The starting design was a 114-residue nanobody (VHH) modelled against a surface-adhesin protein E-like domain-containing protein from Cyanophyceae. Its CDR loops lay across a surface of target strands and adjoining loops. All structures and reported effects came from computational prediction, and none was measured.

Target sequence: MLKRLTVVGITVVASALTIPAPAQAEVNLAYVDTNEDGINYYIDLDSITRSGDYVEYIQSANDQTQSWFTVDVMRGNCATGAMQFQLGREYNADGTQTSAYDTPGEITIVPLGSVGETMLNTACNN

Starting nanobody: QVQLVESGGGLVQAGGSLRLSCAASGSIARVFKRGWYRQAPGKQRELVAAILLGGKIKYADSVKGRFTLSRDNAKNTVYLQMNSLKPEDTAVYYCNVRTWIDYWGQGTQVTVSS

Structure prediction before any mutation:
């Protein structure tokens, strides 16, 4: 069951992805999982795009304090389980940007049983 | 490729000090946590100290007040200052960087003799 989230000032931060302004204002974040560090992970269900085996999606994270949140663009391979961080932004709760990541990370295979696997499966099945 | 280079382990007498370093390099994506874990023979790997996204630093109860985690962002390095060492601190210490996956160093042995 997908949880509805109140979106706090989230906009598309990916220079390679363009989301129309109305879609940016009404992000549909679905809760996915919380890891052992207490990080909550969400996926923007309306951001999921697929081309062949590849999927791109926006994921967000916060913790129980809700004093910060992230907006990250991810690319995955539904056939192999590979995943790659593309770019991301960090924000305070009020929506002020505090950090930016503009360089893709390594391509890695998501570990079985991880939040990353659940995220990729969610993206690949929508 | 992400690389974690650890240093600073060794043999020390009880009550002594060691300083561990972990330098990270490579194409590192968003980091959610940086820190240190340890594993003694026959035990599970346990958190020692970590800096979480948002700036909070966590310590295991067994090391609080004796160990201090710090970082040097210019060198992309975290340090673990270990004071008042006890034989119970003997373990292999692993550097950890968590993105959506965990990266681990090869580990450095810390041995505290009585």
């Amino acid at each position: 069951m997908l949880k509805r989230l109140t979106v706090v000032g989230i906009t598309v931060v990916a220079s390679a992805l363009t989301i129309p302004a109305p879609a940016q204002a009404e992000v549909n974040l679905a809760y996915v999982d919380t890891n052992e560090d207490g990080i909550n992970y969400y996926i923007d269900l309306d951001s999921i795009t697929r081309s062949g085996d590849y999927v791109e999606y926006i994921q967000s994270a916060n913790d129980q304090t809700q004093s910060w949140f992230t907006v990250d663009v991810m690319r995955g391979n539904c056939a192999t389980g590979a995943m790659q961080f593309q770019l991301g932004r960090e924000y305070n709760a009020d929506g002020t940007q505090t950090s930016a990541y503009d360089t893709p990370g390594e391509i890695t295979i998501v570990p079985l049983g991880s939040v990353g696997e659940t995220m990729l499966n969610t993206a690949c099945n929508n | 490729q992400v690389q974690l280079v650890e240093s600073g382990g060794g043999l020390v007498q009880a009550g002594g000090s060691l300083r561990l370093s972990c330098a990270a390099s490579g194409s590192i994506a968003r980091v959610f946590k940086r820190g240190w874990y340890r594993q003694a023979p026959g035990k599970q790997r346990e958190l020692v100290a970590a800096i979480l996204l948002g700036g909070k630093i966590k310590y295991a109860d067994s090391v609080k007040g004796r160990f201090t985690l710090s970082r040097d962002n210019a060198k992309n390095t975290v340090y673990l200052q270990m004071n008042s060492l006890k034989p119970e601190d003997t373990a292999v210490y692993y550097c950890n960087v968590r993105t959506w996956i965990d990266y681990w160093g090869q580990g450095t042995q810390v041995t505290v003799s009585s």

Numbering is sequential along each chain and follows no antibody scheme. In CDR1, Arg30 formed salt bridges with target Asp72 and Glu90, hydrogen-bonded to the backbone of target Arg89, and lay against target Thr70, Phe85 and Tyr101. Binder Phe32 rested on target Ile39, Tyr41 and Ala61, and CDR2 Leu53 on target Trp68 and Glu90. In CDR3, Trp100 covered target Met74, Met83 and Phe85. Binder Lys33 and Arg98 paired with target Asp37, while Tyr103 and the N-terminal backbone hydrogen-bonded to target Glu106. Each variant was made from, and compared with, the current lead, initially this design.

For the Arg30Ala + Arg98Gly variant, predicted binding was far weaker, and no reliable pose emerged. The mutations removed the side chains that had paired with target Asp72 and Glu90 in CDR1, and with target Glu36 and Asp37 in CDR3. Lost charge complementarity was a likely cause, although the share of each arginine was unresolved.

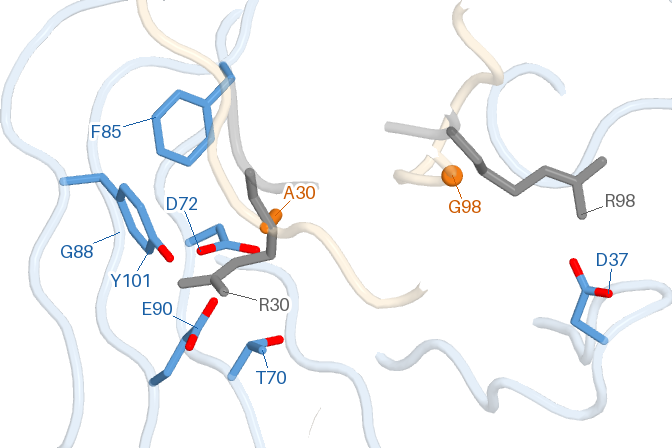
Arg30Ala + Arg98Gly near target Asp37, Asp72 and Glu90, with old side chains in gray, new ones in orange and target residues in blue. These views use one predicted model apiece and draw its polar contacts as dashes; the text counts only contacts that most of the models share.

Under Arg30Lys + Leu53His, modelled binding was much worse. Lys30 kept the salt bridge to target Glu90 but lost target Asp72, Phe85 and the Arg89 backbone. His53 stayed against target Trp68 and hydrogen-bonded to Glu90. Positive charge alone may have been insufficient at position 30, since lysine cannot reach as many partners at once as arginine's broad guanidinium group.

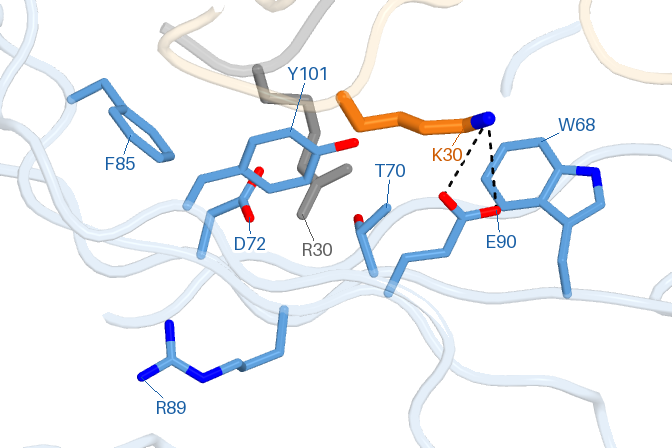
Arg30Lys with target Asp72, Phe85, Arg89 and Glu90.

The Ala29Phe + Val31Pro mutant looked like a step backward in the prediction. Phe29 extended the contact with target Phe85 to Tyr101 and Gly105, while Pro31 lost valine's marginal contact with Tyr101. Between them, binder Arg30 lost target Phe85 and the Arg89 backbone, suggesting that added bulk or a constrained backbone had disturbed CDR1.

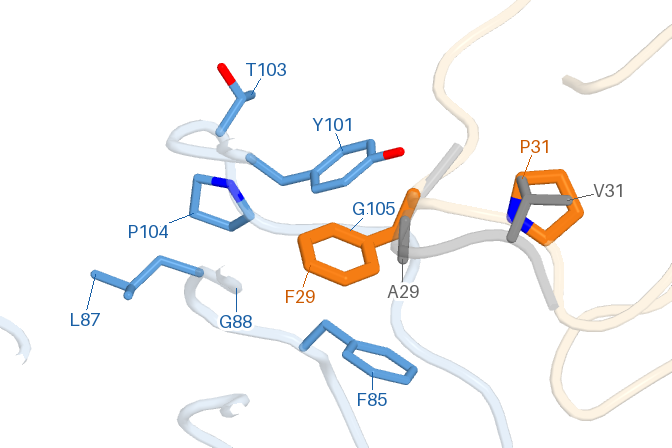
Ala29Phe + Val31Pro with target Phe85, Tyr101 and Gly105.

Per the model, Ala29Ile + Gly54Ser impaired recognition of the target. Ile29 met target Phe85 as alanine had, and CDR2 Ser54 only grazed target Asp63, Ser67 and Trp68. Despite gains elsewhere, binder Arg30 again lost target Phe85, possibly through crowding by its larger neighbour.

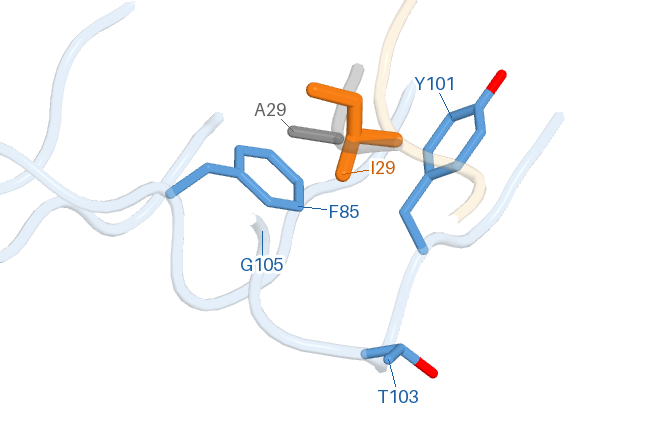
Ala29Ile with target Phe85 and Tyr101.

Following Arg30Pro + Ile101Glu, predicted binding was greatly reduced, with no dependable placement of the nanobody. Proline could not supply the salt bridges of Arg30. In CDR3, glutamate replaced a nonpolar contact with target Pro111 and brought negative charge toward an already acidic surface.

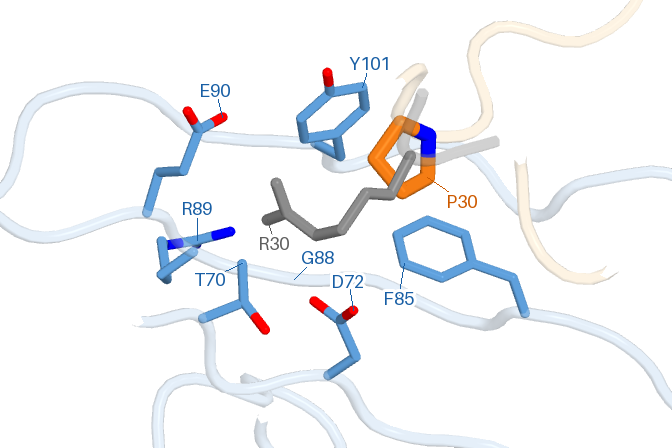
Arg30Pro, superposed on the lead's pose, with target Asp72, Phe85 and Glu90.

For Ser27Ala + Arg98Ile, the computed interface was far poorer and its geometry uncertain. CDR1 Ser27 had only skirted target Pro104, Gly105 and Glu106, whereas Arg98 had paired with target Glu36 and Asp37. Losing those salt bridges was the more obvious explanation, but was not tested alone.

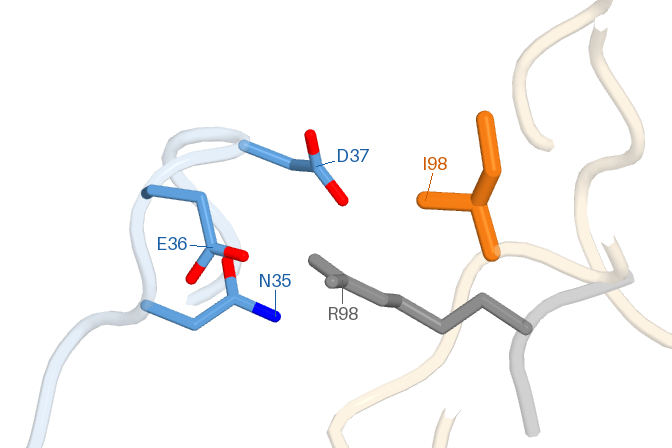
Arg98Ile, superposed on the lead's pose, with target Glu36 and Asp37.

Under Ser27Val + Ile101Gln, binding was predicted to be much worse, and the model did not settle on a complex. Both arginines remained, and the replaced residues had made only modest contacts, Ser27 with the target's Pro104–Glu106 loop and Ile101 with target Pro111. These contacts did not explain so large a loss.

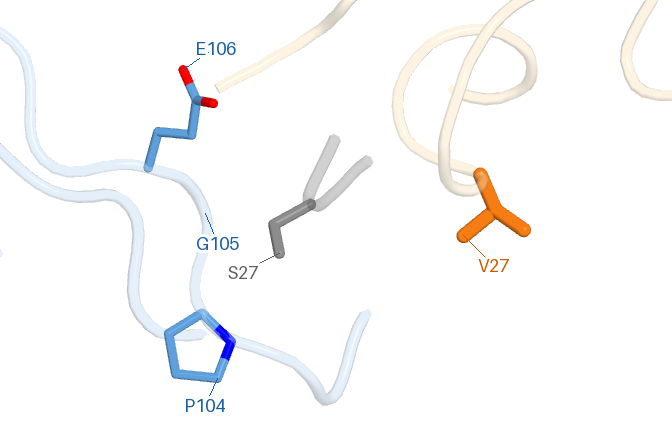
Ser27Val, superposed on the lead's pose, with target Pro104, Gly105 and Glu106.

The Ala29Ser + Lys33His mutant looked like an improvement in the prediction and became the current lead. Ser29 preserved the contact with target Phe85 while remaining small. His33 replaced the salt bridge to target Asp37 with a hydrogen bond, so that ion pair appeared dispensable. Neither mutation could be credited individually, and the contacts gave no clear reason for the gain.

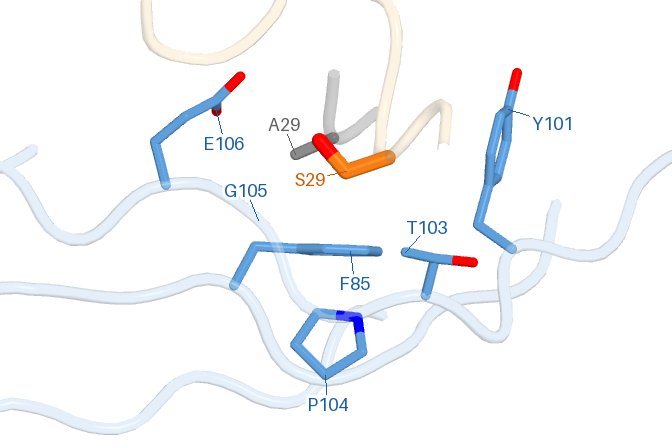
Ala29Ser with target Phe85, Tyr101 and Gly105.

According to the model, Ser27Leu + Tyr103Trp severely impaired recognition. Leu27 made no consistent contact, where serine had brushed target Thr103. In CDR3, Tyr103 had both lain against and hydrogen-bonded to target Glu106, but tryptophan scarcely reached it. The tyrosine hydroxyl may have been better placed for this carboxylate.

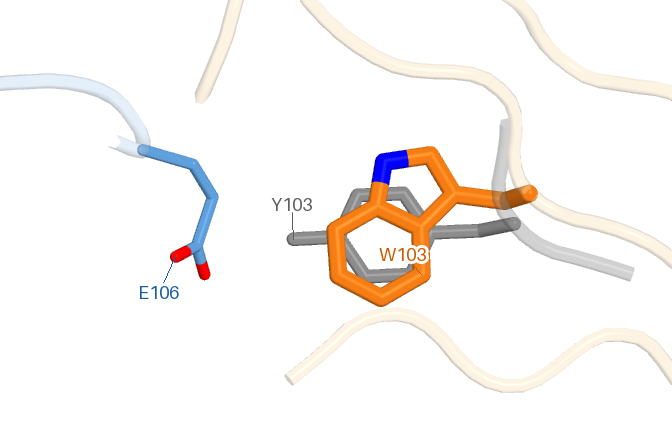
Tyr103Trp with target Glu106.

Following Arg30Leu + His33Asp, predicted binding fell sharply and no credible pose remained. Leucine offered nonpolar bulk but nothing to pair with target Asp72 and Glu90. Aspartate put a like charge where His33 had hydrogen-bonded to target Asp37. Either could have been damaging.

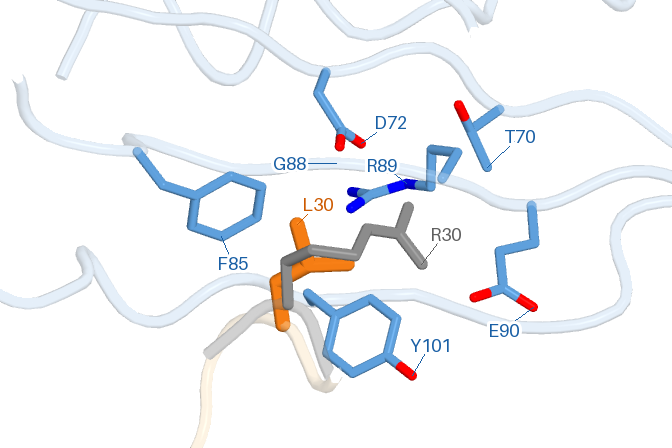
Arg30Leu, superposed on the lead's pose, with target Asp72, Phe85 and Glu90.

For the Ser29Lys + Tyr103Asn variant, modelled binding was far weaker, and the nanobody adopted a different pose. Lys29 lay against target Gly95, away from Phe85, and the shorter Asn103 lost target Glu106. Added positive charge was thus no guarantee of a better fit to this acidic target.

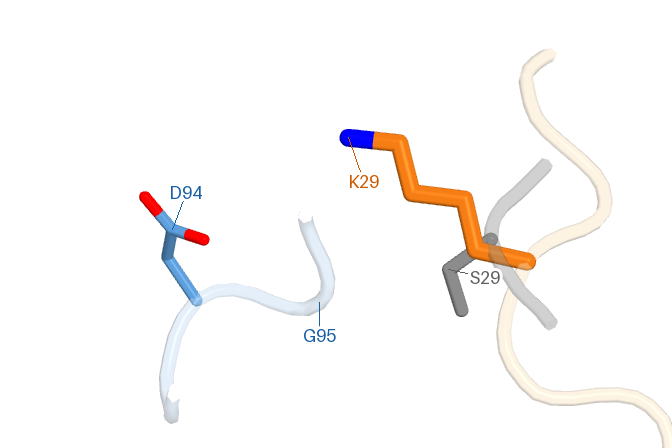
Ser29Lys with target Asp94 and Gly95, the earlier binder superposed on the new pose.

Under Val31Ile + Trp100Gln, predicted binding was better, and this variant became the current lead. Ile31, like valine, hardly met target Tyr101. Trp100 had rested on target Met74, Met83 and Phe85. Gln100 instead hydrogen-bonded to the backbone of target Met83, Phe85 and Glu106 and to Thr108, while lying against Gln84, Phe85 and Glu106. Its own backbone also bonded to target Glu106. An amide both donates and accepts hydrogen bonds, which suits exposed backbone groups. This network was the likelier source of the gain, although Ile31 may have contributed.

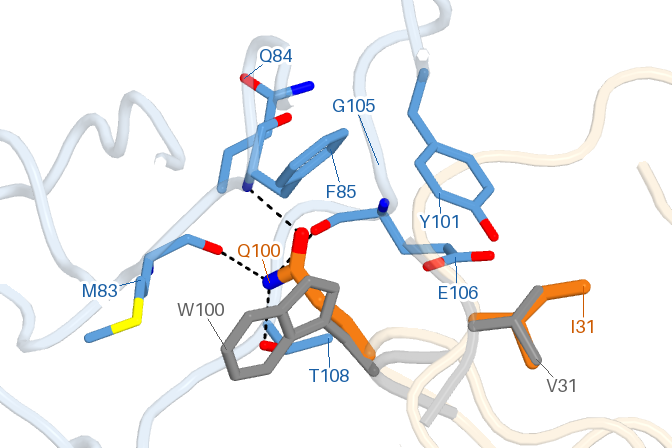
Val31Ile + Trp100Gln with target Met83, Phe85, Tyr101, Glu106 and Thr108.

The Ser29Pro + Gly54Gln mutant appeared to be a setback in the model. Pro29 reached target Tyr101 and Gly105 as well as Phe85, and Gln54 lay against target Trp68 and hydrogen-bonded to Asn92. However, the pose shifted. Binder Phe32 gained packing, while Arg30, Leu52 and Leu53 lost theirs against target Glu90, Asp37 and Thr70, respectively. The new contacts apparently did not compensate.

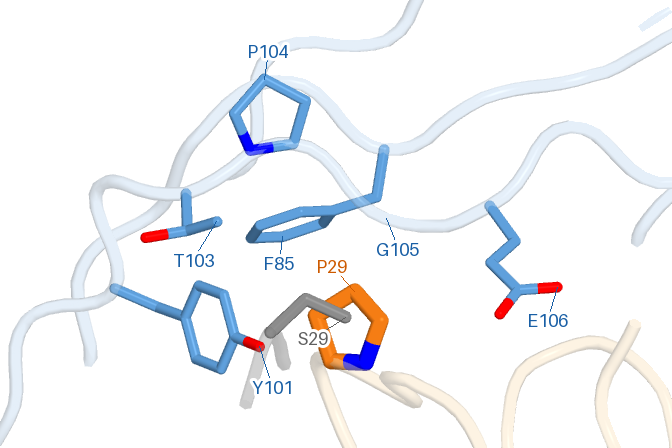
Ser29Pro with target Phe85, Tyr101 and Gly105.

Per the model, Phe32Gln + Gly54Ala strongly impaired recognition, leaving the pose undetermined. In the current lead, Phe32 only grazed target Tyr41 and Gly54 only grazed target Trp68, so direct contacts explained little. The aromatic ring or the flexible glycine may have supported loop shape.

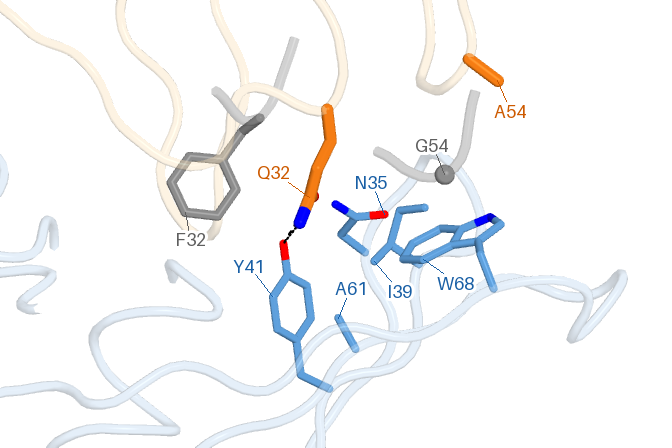
Phe32Gln + Gly54Ala with target Ile39, Tyr41 and Trp68.

Following Leu53Ile + Tyr103Arg, predicted binding was reduced. Ile53 retained leucine's contacts with target Ile39, Trp68 and Thr70. Arg103 exchanged tyrosine's hydrogen bond and packing for a salt bridge with target Glu106. An ion pair may not have made up for the aromatic ring, although the altered branching at position 53 could also have mattered.

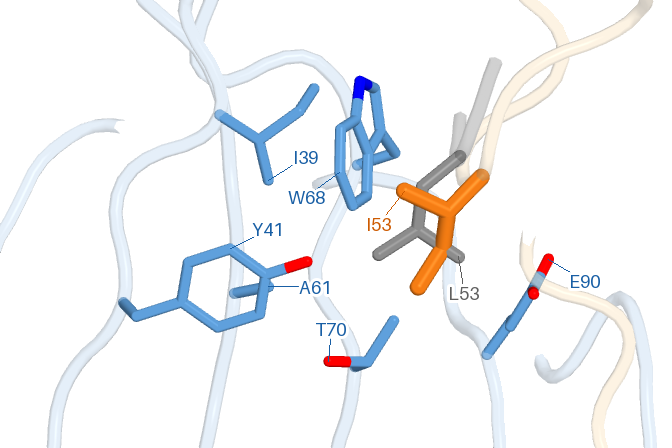
Leu53Ile with target Ile39, Trp68 and Thr70.

For Leu52Val + Thr99Arg, computed binding was far weaker, with no well-defined complex. CDR2 Leu52 had lain against target Asp37, and CDR3 Thr99 had hydrogen-bonded to target Glu106. Valine may have been too short, or arginine too large despite its complementary charge.

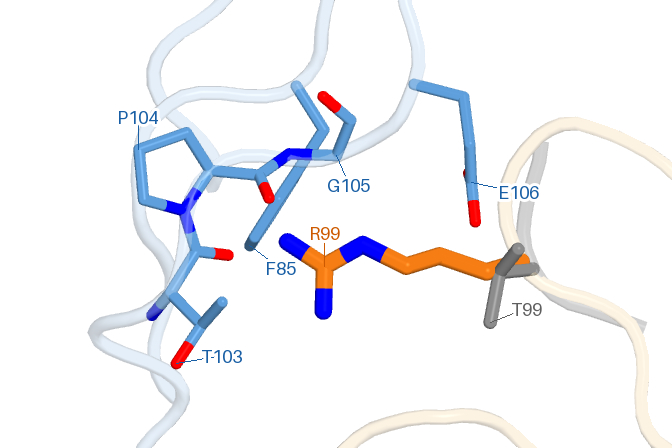
Thr99Arg, superposed on the lead's pose, with target Phe85 and Glu106.

Under Ser29His + Ile101Arg, binding was expected to be much worse, and the nanobody could not be placed reliably. Ser29 had adjoined target Phe85, and Ile101 lay against target Glu106 in this lead. The loss was consistent with limited room at position 29, a preference for nonpolar packing at position 101, or both.

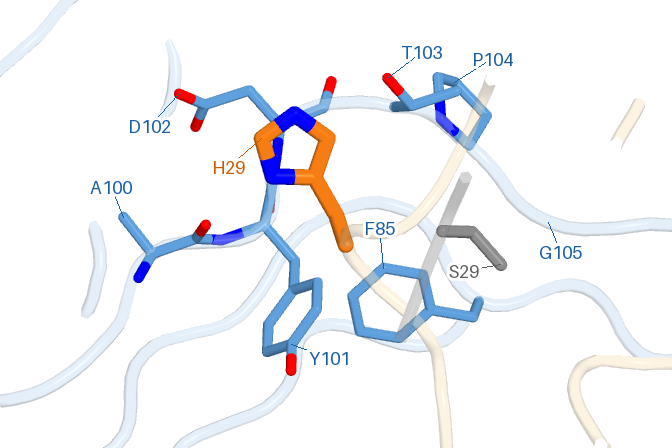
Ser29His, superposed on the lead's pose, with target Phe85 and Tyr101.

The Leu53Glu + Thr99Lys mutant looked like a large step backward in the prediction and gave no trustworthy pose. Glutamate put a charge where leucine had met the largely nonpolar patch of target Ile39, Trp68 and Thr70. Lysine, like arginine earlier, replaced the compact hydroxyl-bearing Thr99 beside target Glu106 with a long cation that may not have fitted.

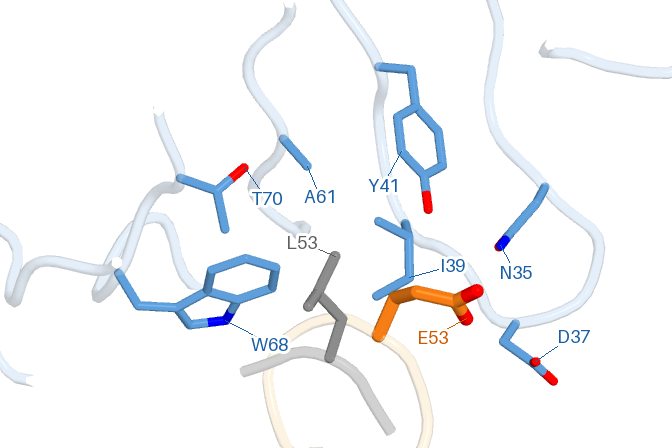
Leu53Glu, superposed on the lead's pose, with target Ile39, Trp68 and Thr70.

According to the model, Leu53Phe + Gln100Asp greatly impaired recognition, and the arrangement of the complex was again uncertain. Phenylalanine may have fitted leucine's site poorly. Aspartate, shorter than glutamine and unable to donate side-chain hydrogen bonds, was unlikely to preserve the network around target Met83, Phe85 and Thr108, and could repel target Glu106.

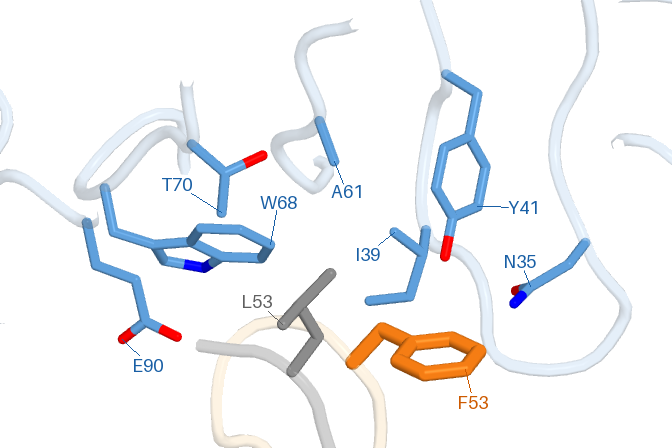
Leu53Phe, superposed on the lead's pose, with target Ile39, Tyr41 and Trp68.

The best design overall carried Ala29Ser + Val31Ile + Lys33His + Trp100Gln. It was predicted to bind far better than the starting design, with a confidently modelled interface.

Final nanobody: QVQLVESGGGLVQAGGSLRLSCAASGSISRIFHRGWYRQAPGKQRELVAAILLGGKIKYADSVKGRFTLSRDNAKNTVYLQMNSLKPEDTAVYYCNVRTQIDYWGQGTQVTVSS

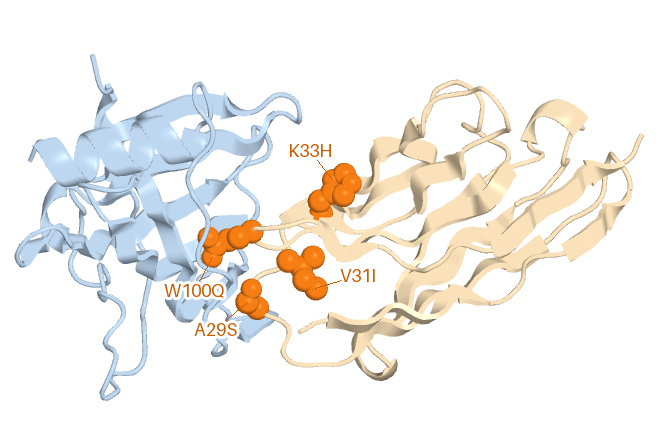
The final complex, with the target in pale blue, the binder in pale orange and side chains differing from the start as orange spheres.

Because mutations were always paired, preferences at single positions remained inferences. The predictions favored arginine at binder position 30, bridging target Asp72 and Glu90 beside Phe85 and Tyr101, with a small neighbour such as serine at position 29. In CDR3, they favored glutamine at position 100 for hydrogen bonding to the target backbone and Thr108, with Thr99, Ile101 and Tyr103 gathered around target Glu106. In CDR2, they favored Leu53 on target Ile39, Trp68 and Thr70, with Leu52 packing against target Asp37 and Lys58 forming a salt bridge to it.

The predictions disfavored larger side chains at binder position 29, long cations at positions 99 and 101, and new acidic residues facing this surface. Variants replacing binder Ser27, Phe32, Gly54 or Arg98 were also predicted to bind worse, although none of these was a principal contact in the final complex. Overall, the predictions favored well-placed hydrogen bonds and an intact Arg30 network over added bulk or charge.